We begin with a glutamate. It sat on a strand of our target, a HigB family toxin of a type II toxin-antitoxin system from Pseudanabaena, offering its acidic side chain beside a patch of leucine, valine and isoleucine.

The target sequence: MNIIFSRKLENFYANHPKSKNLLRSWSKRIQNISPKHFVELREFFQQADQVGELTVFNIGSNYRLIAQIDYESQKIIIREVLPHKEYERSKWKKQ

The binder, a nanobody, started as: EVQLVESGGGVVQPGGSLRLSCVASRITSGLLFMAWYRQTPGNQRDWLATILASGSTFYADSVKGRFTVSRDNAKNTVYLQMNSLRPEDTALYYCRDVYHDYWGQGTLVTVSS

Folding the sequences together gives this model.
């Protein structure tokens, strides 16, 4: 698929260097696949989630990537990349 | 752990308006990816609206032009303004923190004469 607004990835890992190799790996994988719909996309990204017209990707354990996919035109539009902070529920309950 | 509490549900006549609120607690990263859903008995939850960290908003076709999602970051609150309500809008309304994958308990909206 063709990645639209790929500069958002570069801007993100400029400020989050640990994400660079993870985002580049994601980009390479996206460019080498042609899924026709979300079910086929999940064959390559088993934890991908669909929220309306948005698709959410896990990027390693610490990041989320939010995109819009036009399957007919094979375009994937980067909307946001967000840091994912771990949340320890058991730690909160003990205090 | 994020905790979400919806409020503002109630009984309203067709053509009426309601504003739902979703207050998030124990959130340290802000309201990064918030969404509203609704559910009728025996059906899956239907996505209605999304608001992203950037402020970008997205709507299901069934509610576009009638519903508006908004956010107050100082209060850690997401709103759903519902106008021109119809009987088919009767449902249990949920907010979801999509980033952390948490759901609220829901607030009931009944649109009836």
């Amino acid at each position: 698929m063709n990645i639209i607004f790929s500069r958002k990835l570069e801007n993100f890992y400029a400020n989050h260097p640990k994400s660079k190799n993870l985002l580049r790996s994601w980009s390479k994988r996206i460019q080498n696949i042609s899924p026709k719909h979300f079910v086929e996309l999940r064959e390559f990204f088993q934890q991908a989630d669909q929220v309306g017209e948005l698709t959410v990707f896990n990027i390693g354990s610490n990041y989320r990537l939010i995109a819009q996919i036009d399957y007919e035109s094979q375009k994937i539009i980067i909307r946001e990349v967000l840091p994912h902070k771990e949340y320890e529920r058991s730690k909160w309950k003990k205090q | 752990e994020v905790q979400l509490v919806e409020s503002g549900g109630g009984v309203v006549q067709p053509g009426g308006s309601l504003r739902l609120s979703c207050v998030a607690s124990r959130i340290t990263s802000g309201l990064l990816f918030m969404a509203w859903y609704r559910q009728t008995p025996g059906n899956q939850r239907d996505w209605l609206a999304t608001i992203l960290a950037s402020g970008s908003t997205f709507y299901a076709d069934s509610v576009k032009g009638r519903f508006t999602v908004s956010r107050d970051n100082a209060k850690n609150t997401v709103y759903l303004q519902m106008n021109s309500l119809r009987p088919e809008d009767t449902a249990l309304y949920y907010c979801r923190d999509v980033y952390h994958d948490y759901w609220g308990q829901g607030t009931l909206v009944t649109v009836s004469s």

Every structure and outcome here was computed, and none was tested at the bench. Numbering runs sequentially along each chain, with no antibody scheme. Each design edited the best nanobody so far, the parent sequence, and replaced it only if predicted to bind better.

## Design 1: positions 58 and 99

We had p.Phe58Tyr in CDR2 and p.Tyr99Leu in CDR3. Phe58 had rested on target Glu53 and Leu54, while Tyr99 had lain along target Arg64, Leu82, Pro83 and His84, with hydrogen bonds involving backbone. Predicted binding after these edits improved, and both were carried forward. Tyr58 touched target Leu54, and Leu99 met target Arg64 and Leu82 without those hydrogen bonds. The contacts did not explain the gain.

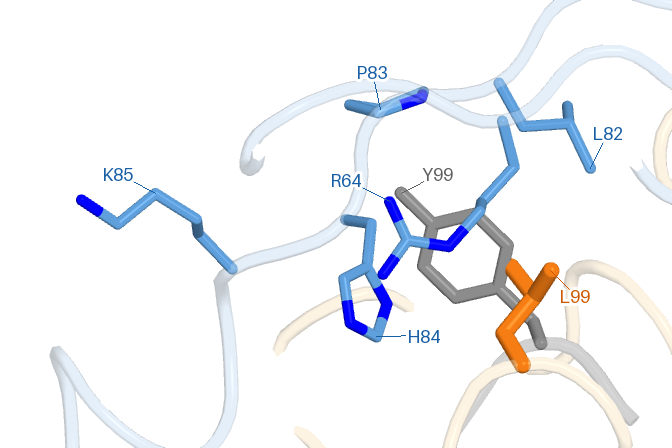
Here p.Tyr99Leu is shown with the old side chain gray, the new one orange, and target residues, including Arg64, Leu82 and His84, blue. In every panel, a dashed line is a polar contact in that particular model; some don't hold up in repeat predictions, and the text doesn't count them.

## Design 2: positions 52 and 54

Next came p.Leu52Tyr and p.Ser54Gly in CDR2. Leu52 had nestled against target Leu54, Ile66 and Glu80, our opening glutamate, to which Ser54 hydrogen-bonded through backbone and side chain. As a variant of the parent sequence, this was a far weaker predicted binder. No reliable binding arrangement emerged. Tyrosine may have crowded the patch, and glycine removed a hydroxyl, but the effects could not be separated.

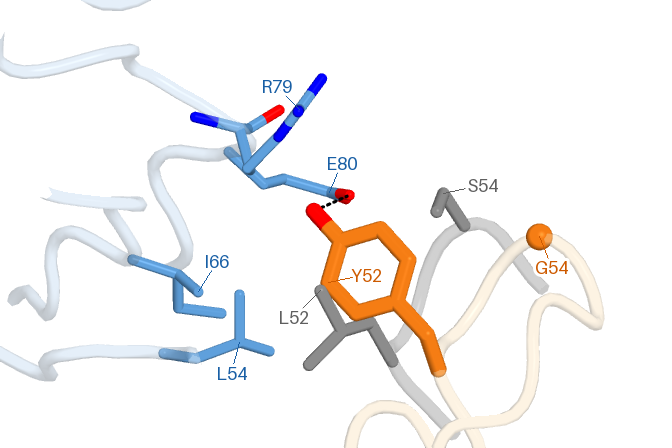
The edits p.Leu52Tyr and p.Ser54Gly appear with target Leu54, Ile66 and Glu80.

## Design 3: position 54

Alone, p.Ser54Leu replaced the serine that hydrogen-bonded to target Glu80. The modelled grip loosened. Leucine kept the backbone bond and leaned on the glutamate, but a hydrocarbon probably made a poor substitute for a hydroxyl beside a carboxylate.

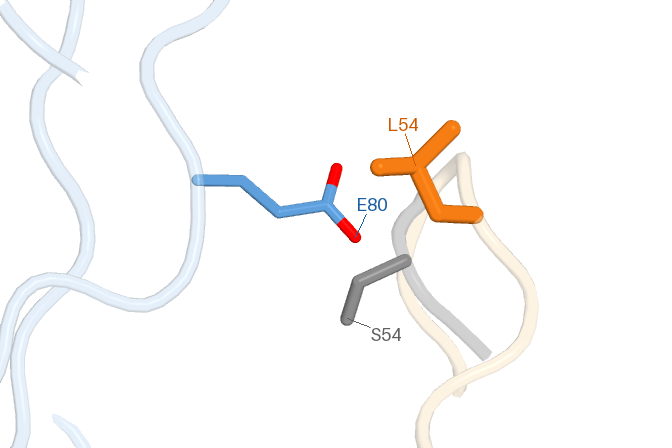
The edit p.Ser54Leu appears beside target Glu80.

## Design 4: position 54

With p.Ser54Ile, the same partner of target Glu80 became a side chain branched near the backbone. Binding was predicted to decline. Again the backbone bond survived and the side-chain bond vanished, suggesting that a different greasy shape could not make up for it.

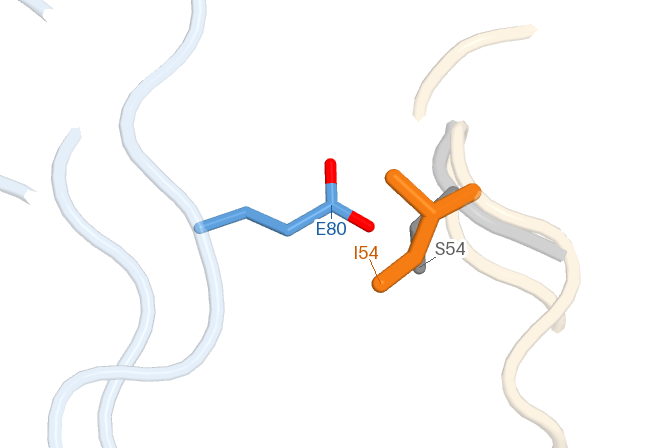
Target Glu80 is drawn with p.Ser54Ile.

## Design 5: position 58

The edit p.Tyr58Arg exchanged the ring lying on target Leu54 for a positive charge. This variant was a much weaker binder in the prediction. Arginine formed a salt bridge with target Glu53 and a hydrogen bond to target Gln68, but came close to target Arg79. Binder Ala53 also lost its backbone bond to target Glu80, and binder Leu52 left target Ile66. Repulsion and a disturbed CDR2 plausibly outweighed the salt bridge.

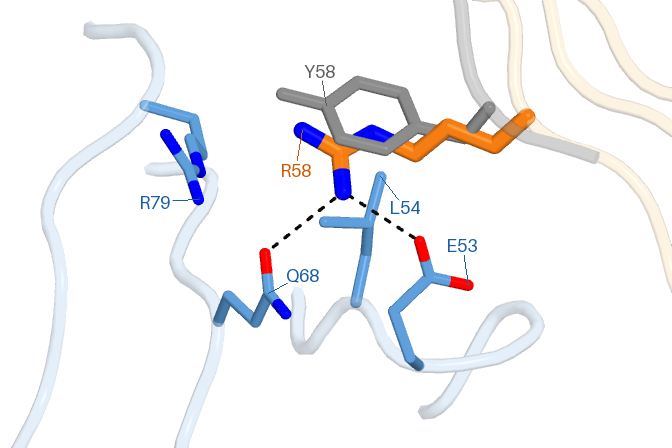
The edit p.Tyr58Arg appears among target Glu53, Leu54, Gln68 and Arg79.

## Design 6: positions 52 and 58

Now p.Leu52Ile accompanied p.Tyr58Arg. Both old residues had touched target Leu54, and Leu52 had also reached target Ile66 and Glu80. The computed grip loosened sharply. Ile52 retained only the glutamate, and Arg58 again approached target Arg79. Since arginine alone had fared badly, the isoleucine's share was unclear.

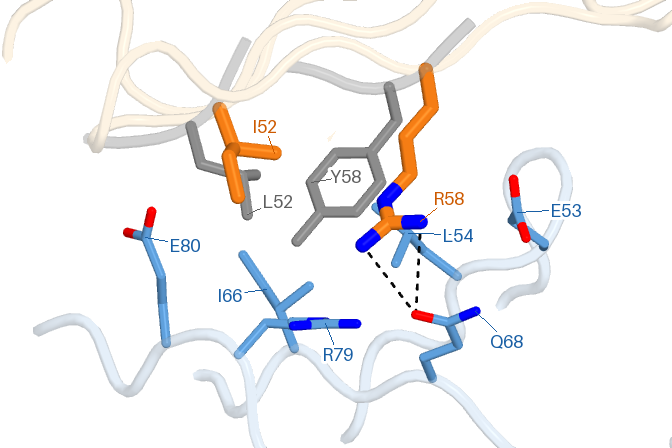
Both p.Leu52Ile and p.Tyr58Arg appear with target Glu53, Leu54, Ile66, Arg79 and Glu80.

## Design 7: positions 58 and 99

Here p.Tyr58Trp enlarged the ring on target Leu54, and p.Leu99Tyr restored the original residue against target Arg64 and Leu82. Predicted binding was reduced. Trp58 spread onto target Gln68 and Arg79, and Tyr99 hydrogen-bonded to the backbone of target Asn62 and Pro83. But binder Ala53 lost its bond to target Glu80, so the added bulk may have unsettled CDR2.

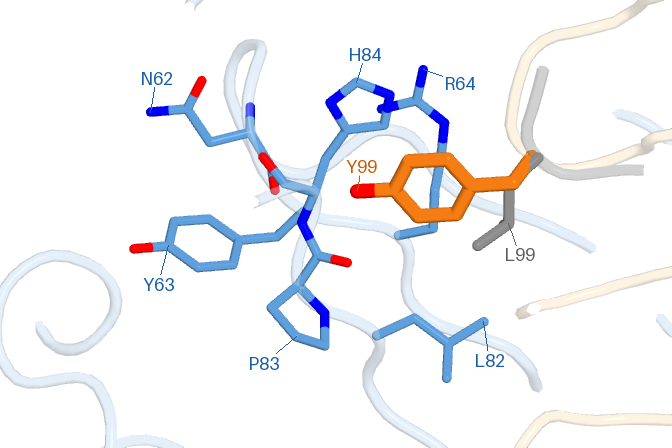
The edit p.Leu99Tyr is drawn with target Asn62, Arg64, Leu82 and Pro83.

## Design 8: positions 29 and 33

In CDR1 we had p.Ser29Gln and p.Phe33Ile. Ser29 had touched target Glu86, and Phe33 had covered target Val51, Leu54, Val56 and Ile66. The variant was a stronger predicted binder and became the parent sequence. Gln29 hydrogen-bonded to the backbone of target Lys85, while Ile33 settled on target Ile66 and Leu82. Elsewhere, binder Trp47 gained target Val51, binder Ala53 took over from Leu99 on target Leu82, and binder Asp97 hydrogen-bonded to target Tyr87. A smaller residue at 33 may have let its neighbours seat better, though neither edit was tested alone.

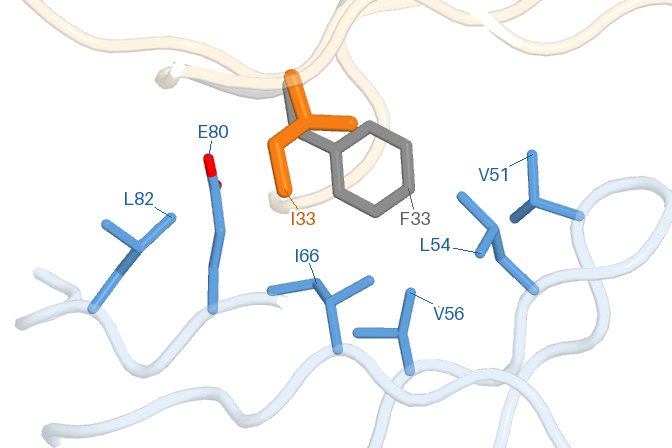
The edit p.Phe33Ile appears over target Val51, Leu54, Val56, Ile66 and Leu82.

## Design 9: positions 26 and 99

We paired p.Arg26Lys, at a CDR1 position without lasting target contact, with p.Leu99Ala, where leucine lay against target Arg64. The predicted grip slackened. Lys26 stayed uninvolved, Ala99 only grazed target Arg64 and His84, and binder Ala53 and Ser54 lost their backbone bonds to target Glu80. Alanine was perhaps too short to support the interface.

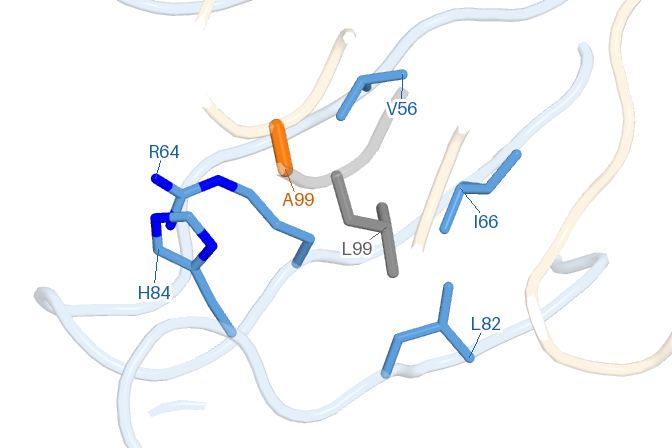
Target Arg64, Leu82 and His84 are drawn around p.Leu99Ala.

## Design 10: position 53

The edit p.Ala53Ile enlarged a CDR2 residue that touched target Leu82 and bonded through its backbone to target Glu80. Modelled binding fell. Isoleucine hardly engaged either partner, and binder His100 lost its hydrogen bond to target Tyr87. This spot probably lacked room for a branched side chain.

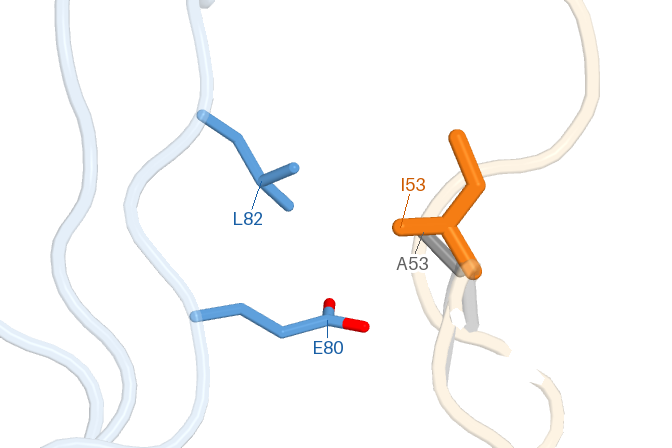
The edit p.Ala53Ile appears with target Glu80 and Leu82.

## Design 11: positions 97 and 99

In CDR3, p.Asp97Trp and p.Leu99Phe replaced the hydrogen-bond partner of target Tyr87 and the leucine on target Arg64. The variant was predicted to bind far more weakly than the parent sequence. Phe99 touched target Arg64 and His84, but Trp97 found no stable partner, and binder His100 lost both its contact with target His84 and its bond to target Tyr87. The large rings likely disrupted this polar network.

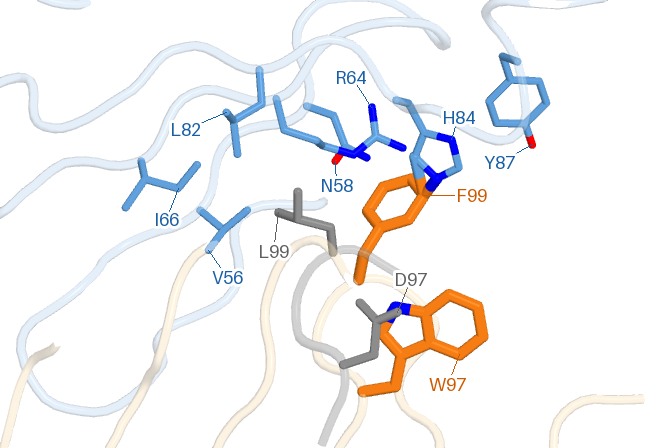
Both p.Asp97Trp and p.Leu99Phe appear with target Arg64, His84 and Tyr87.

## Design 12: positions 99 and 100

Then came p.Leu99Tyr with p.His100Asn. Leu99 had touched target Arg64, while His100 had rested on target His84 and Tyr87, hydrogen-bonding to that tyrosine and to the backbone of target Lys85. The computed grip weakened greatly. The nanobody shifted, and although Tyr99 made hydrogen bonds to the target backbone, Asn100 merely brushed target His84. Asparagine probably could not match histidine's combination of a flat ring and polar atoms.

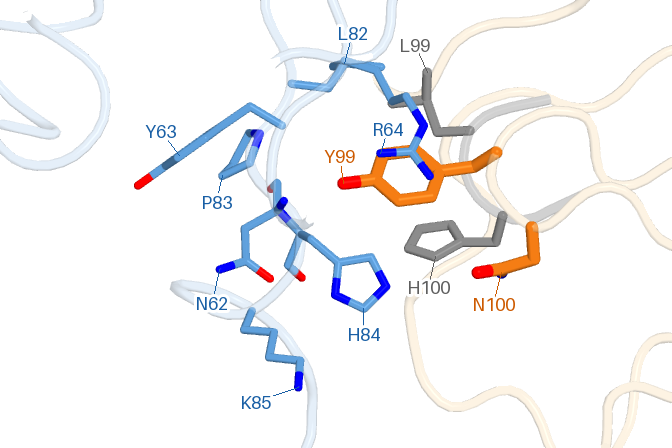
The edits p.Leu99Tyr and p.His100Asn appear with target Asn62, Arg64, His84 and Lys85.

## Design 13: position 97

On its own, p.Asp97Ser shortened and neutralized the residue bonded to target Tyr87. Predicted binding dropped. Serine held no lasting contact, and binder His100 lost its hydrogen bonds to target Lys85 and Tyr87. The aspartate apparently helped position the histidine as well.

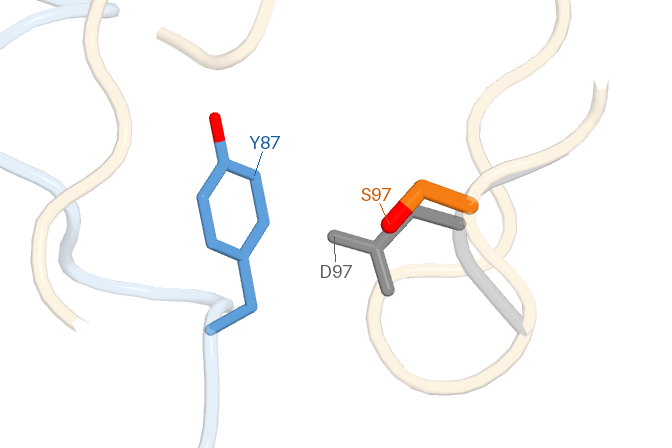
Target Tyr87 is drawn beside p.Asp97Ser.

## Design 14: positions 32 and 99

We combined p.Leu32Ile, at a CDR1 residue then lacking consistent contact, with p.Leu99Lys, facing target Arg64. This made a much weaker predicted binder. Ile32 reached target Arg64 and Leu82, and Lys99 stayed against the arginine, but the nanobody moved and binder Ala53 lost target Glu80 and Leu82. Lysine beside arginine may have been unfavorable, though either edit could have driven the shift.

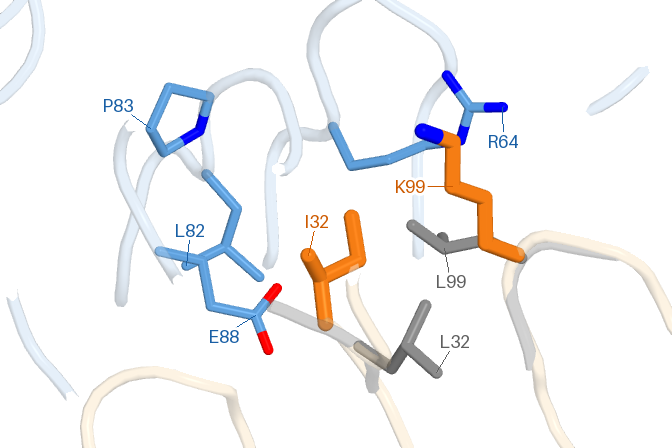
With the old binder laid onto the new pose, p.Leu32Ile and p.Leu99Lys appear near target Arg64 and Leu82.

## Design 15: positions 58 and 99

The edit p.Tyr58Phe removed the hydroxyl from the ring on target Glu53 and Leu54, while p.Leu99Val shortened the side chain on target Arg64. The modelled grip loosened. Both kept those partners, Phe58 adding target Arg79 and Val99 adding target His84, so the contacts offered no clear explanation.

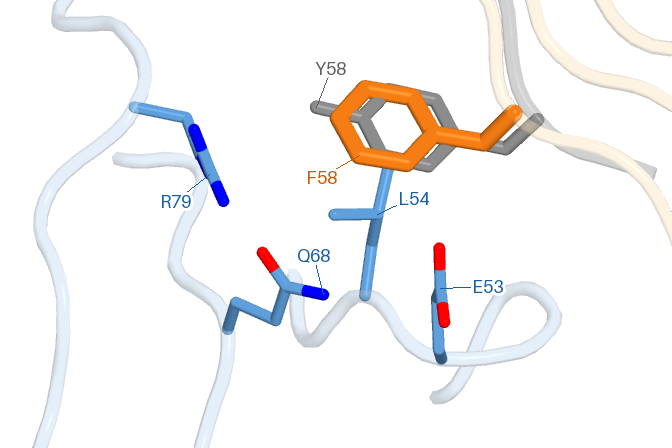
The edit p.Tyr58Phe appears with target Glu53, Leu54 and Arg79.

## Design 16: positions 29 and 35

Back in CDR1, we had p.Gln29His and p.Ala35Ile. Gln29 had bonded to the backbone of target Lys85, and Ala35 had just grazed target Val51. Predicted binding fell steeply. His29 made no steady contact, and Ile35 pressed on target Val51 as the nanobody shifted. Binder Val98 lost that valine, and binder Val2 and Asp97 lost target Tyr87. The isoleucine may have wedged the surfaces apart, with the missing glutamine adding to the cost.

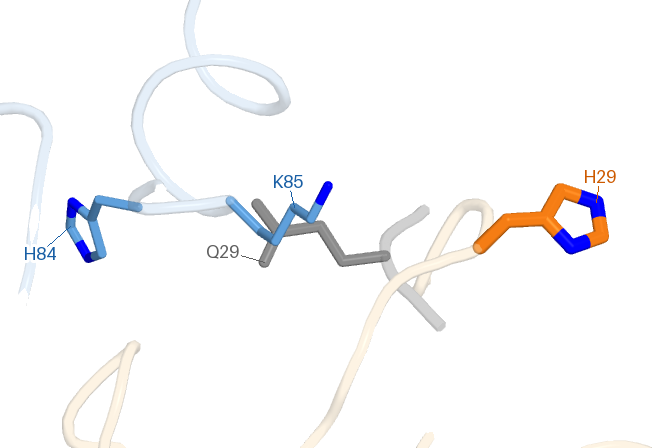
The edit p.Gln29His is drawn with target His84 and Lys85.

## Design 17: position 50

In CDR2, p.Thr50Val swapped a hydroxyl for a methyl on a residue touching target Leu54. The variant was a stronger predicted binder and became the parent sequence. Valine lay against target Val51. Being nearly the same shape as threonine, it probably suited this greasy patch better without crowding it.

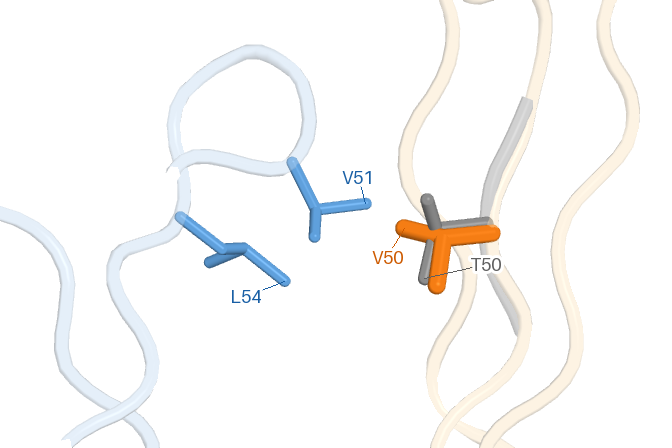
The edit p.Thr50Val appears with target Val51 and Leu54.

## Design 18: positions 54 and 58

Here p.Ser54Thr added a methyl to the partner of target Glu80. Alongside it, p.Tyr58Met replaced a ring that touched target Glu53 and Leu54 and now hydrogen-bonded to target Arg79. The predicted grip loosened. Thr54 kept the serine's hydrogen bonds, but Met58 lacked the bond to the arginine, and binder Leu52 lost target Ile66. Either loss might have mattered, and neither edit was isolated.

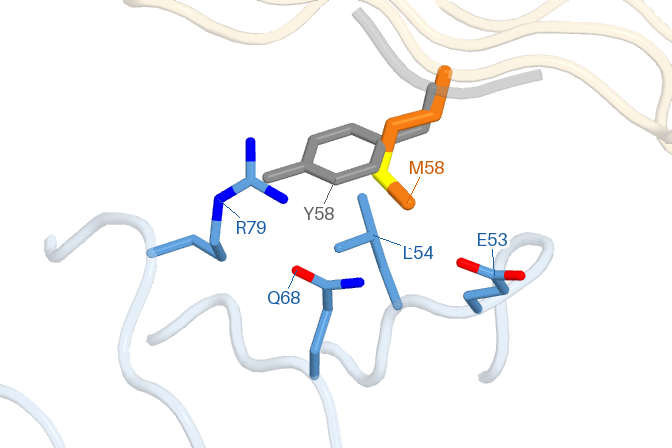
The edit p.Tyr58Met appears among target Glu53, Leu54, Gln68 and Arg79.

## What this target wanted

Design 17 was the best overall, carrying p.Ser29Gln, p.Phe33Ile, p.Thr50Val, p.Phe58Tyr and p.Tyr99Leu. It was predicted to bind far better than the starting nanobody, with a confidently modelled interface.

Its sequence: EVQLVESGGGVVQPGGSLRLSCVASRITQGLLIMAWYRQTPGNQRDWLAVILASGSTYYADSVKGRFTVSRDNAKNTVYLQMNSLRPEDTALYYCRDVLHDYWGQGTLVTVSS

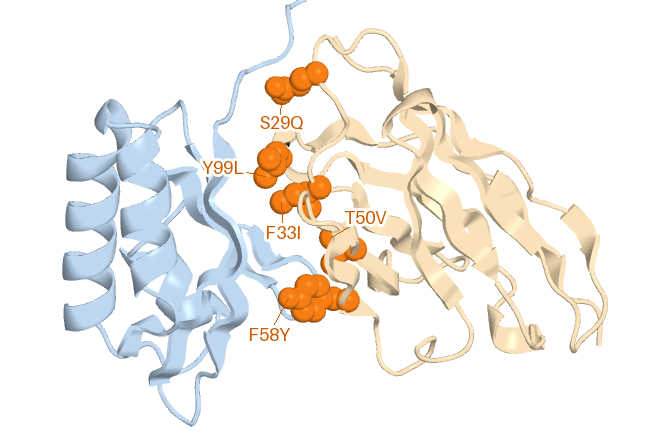
The whole final complex shows the target in pale blue, the binder in pale orange, and side chains that differ from the start as orange spheres.

The predictions favored modest hydrophobic side chains over the target's Val51, Leu54, Ile66 and Leu82, supplied by binder Ile33, Val50 and Leu52. Beside target Glu80, they favored a small residue at binder position 53 and a serine at 54, with their backbone hydrogen bonds intact. Tyrosine at binder position 58 could both cover target Leu54 and bond to target Arg79.

In CDR3, the predictions favored binder Asp97 and His100 working together at target Tyr87. Leucine at binder position 99 suited target Arg64, although its alternatives always came with other edits. Binder Arg96 formed a salt bridge with target Asp49, and binder Trp47 and Val98 touched target Val51, but these were never varied.

What the predictions disfavored was a positive charge near target Arg79, a greasy replacement for the hydroxyl facing target Glu80, extra bulk at binder position 53, and the loss of the polar network around target Tyr87. New contacts tended not to pay when they displaced these anchors.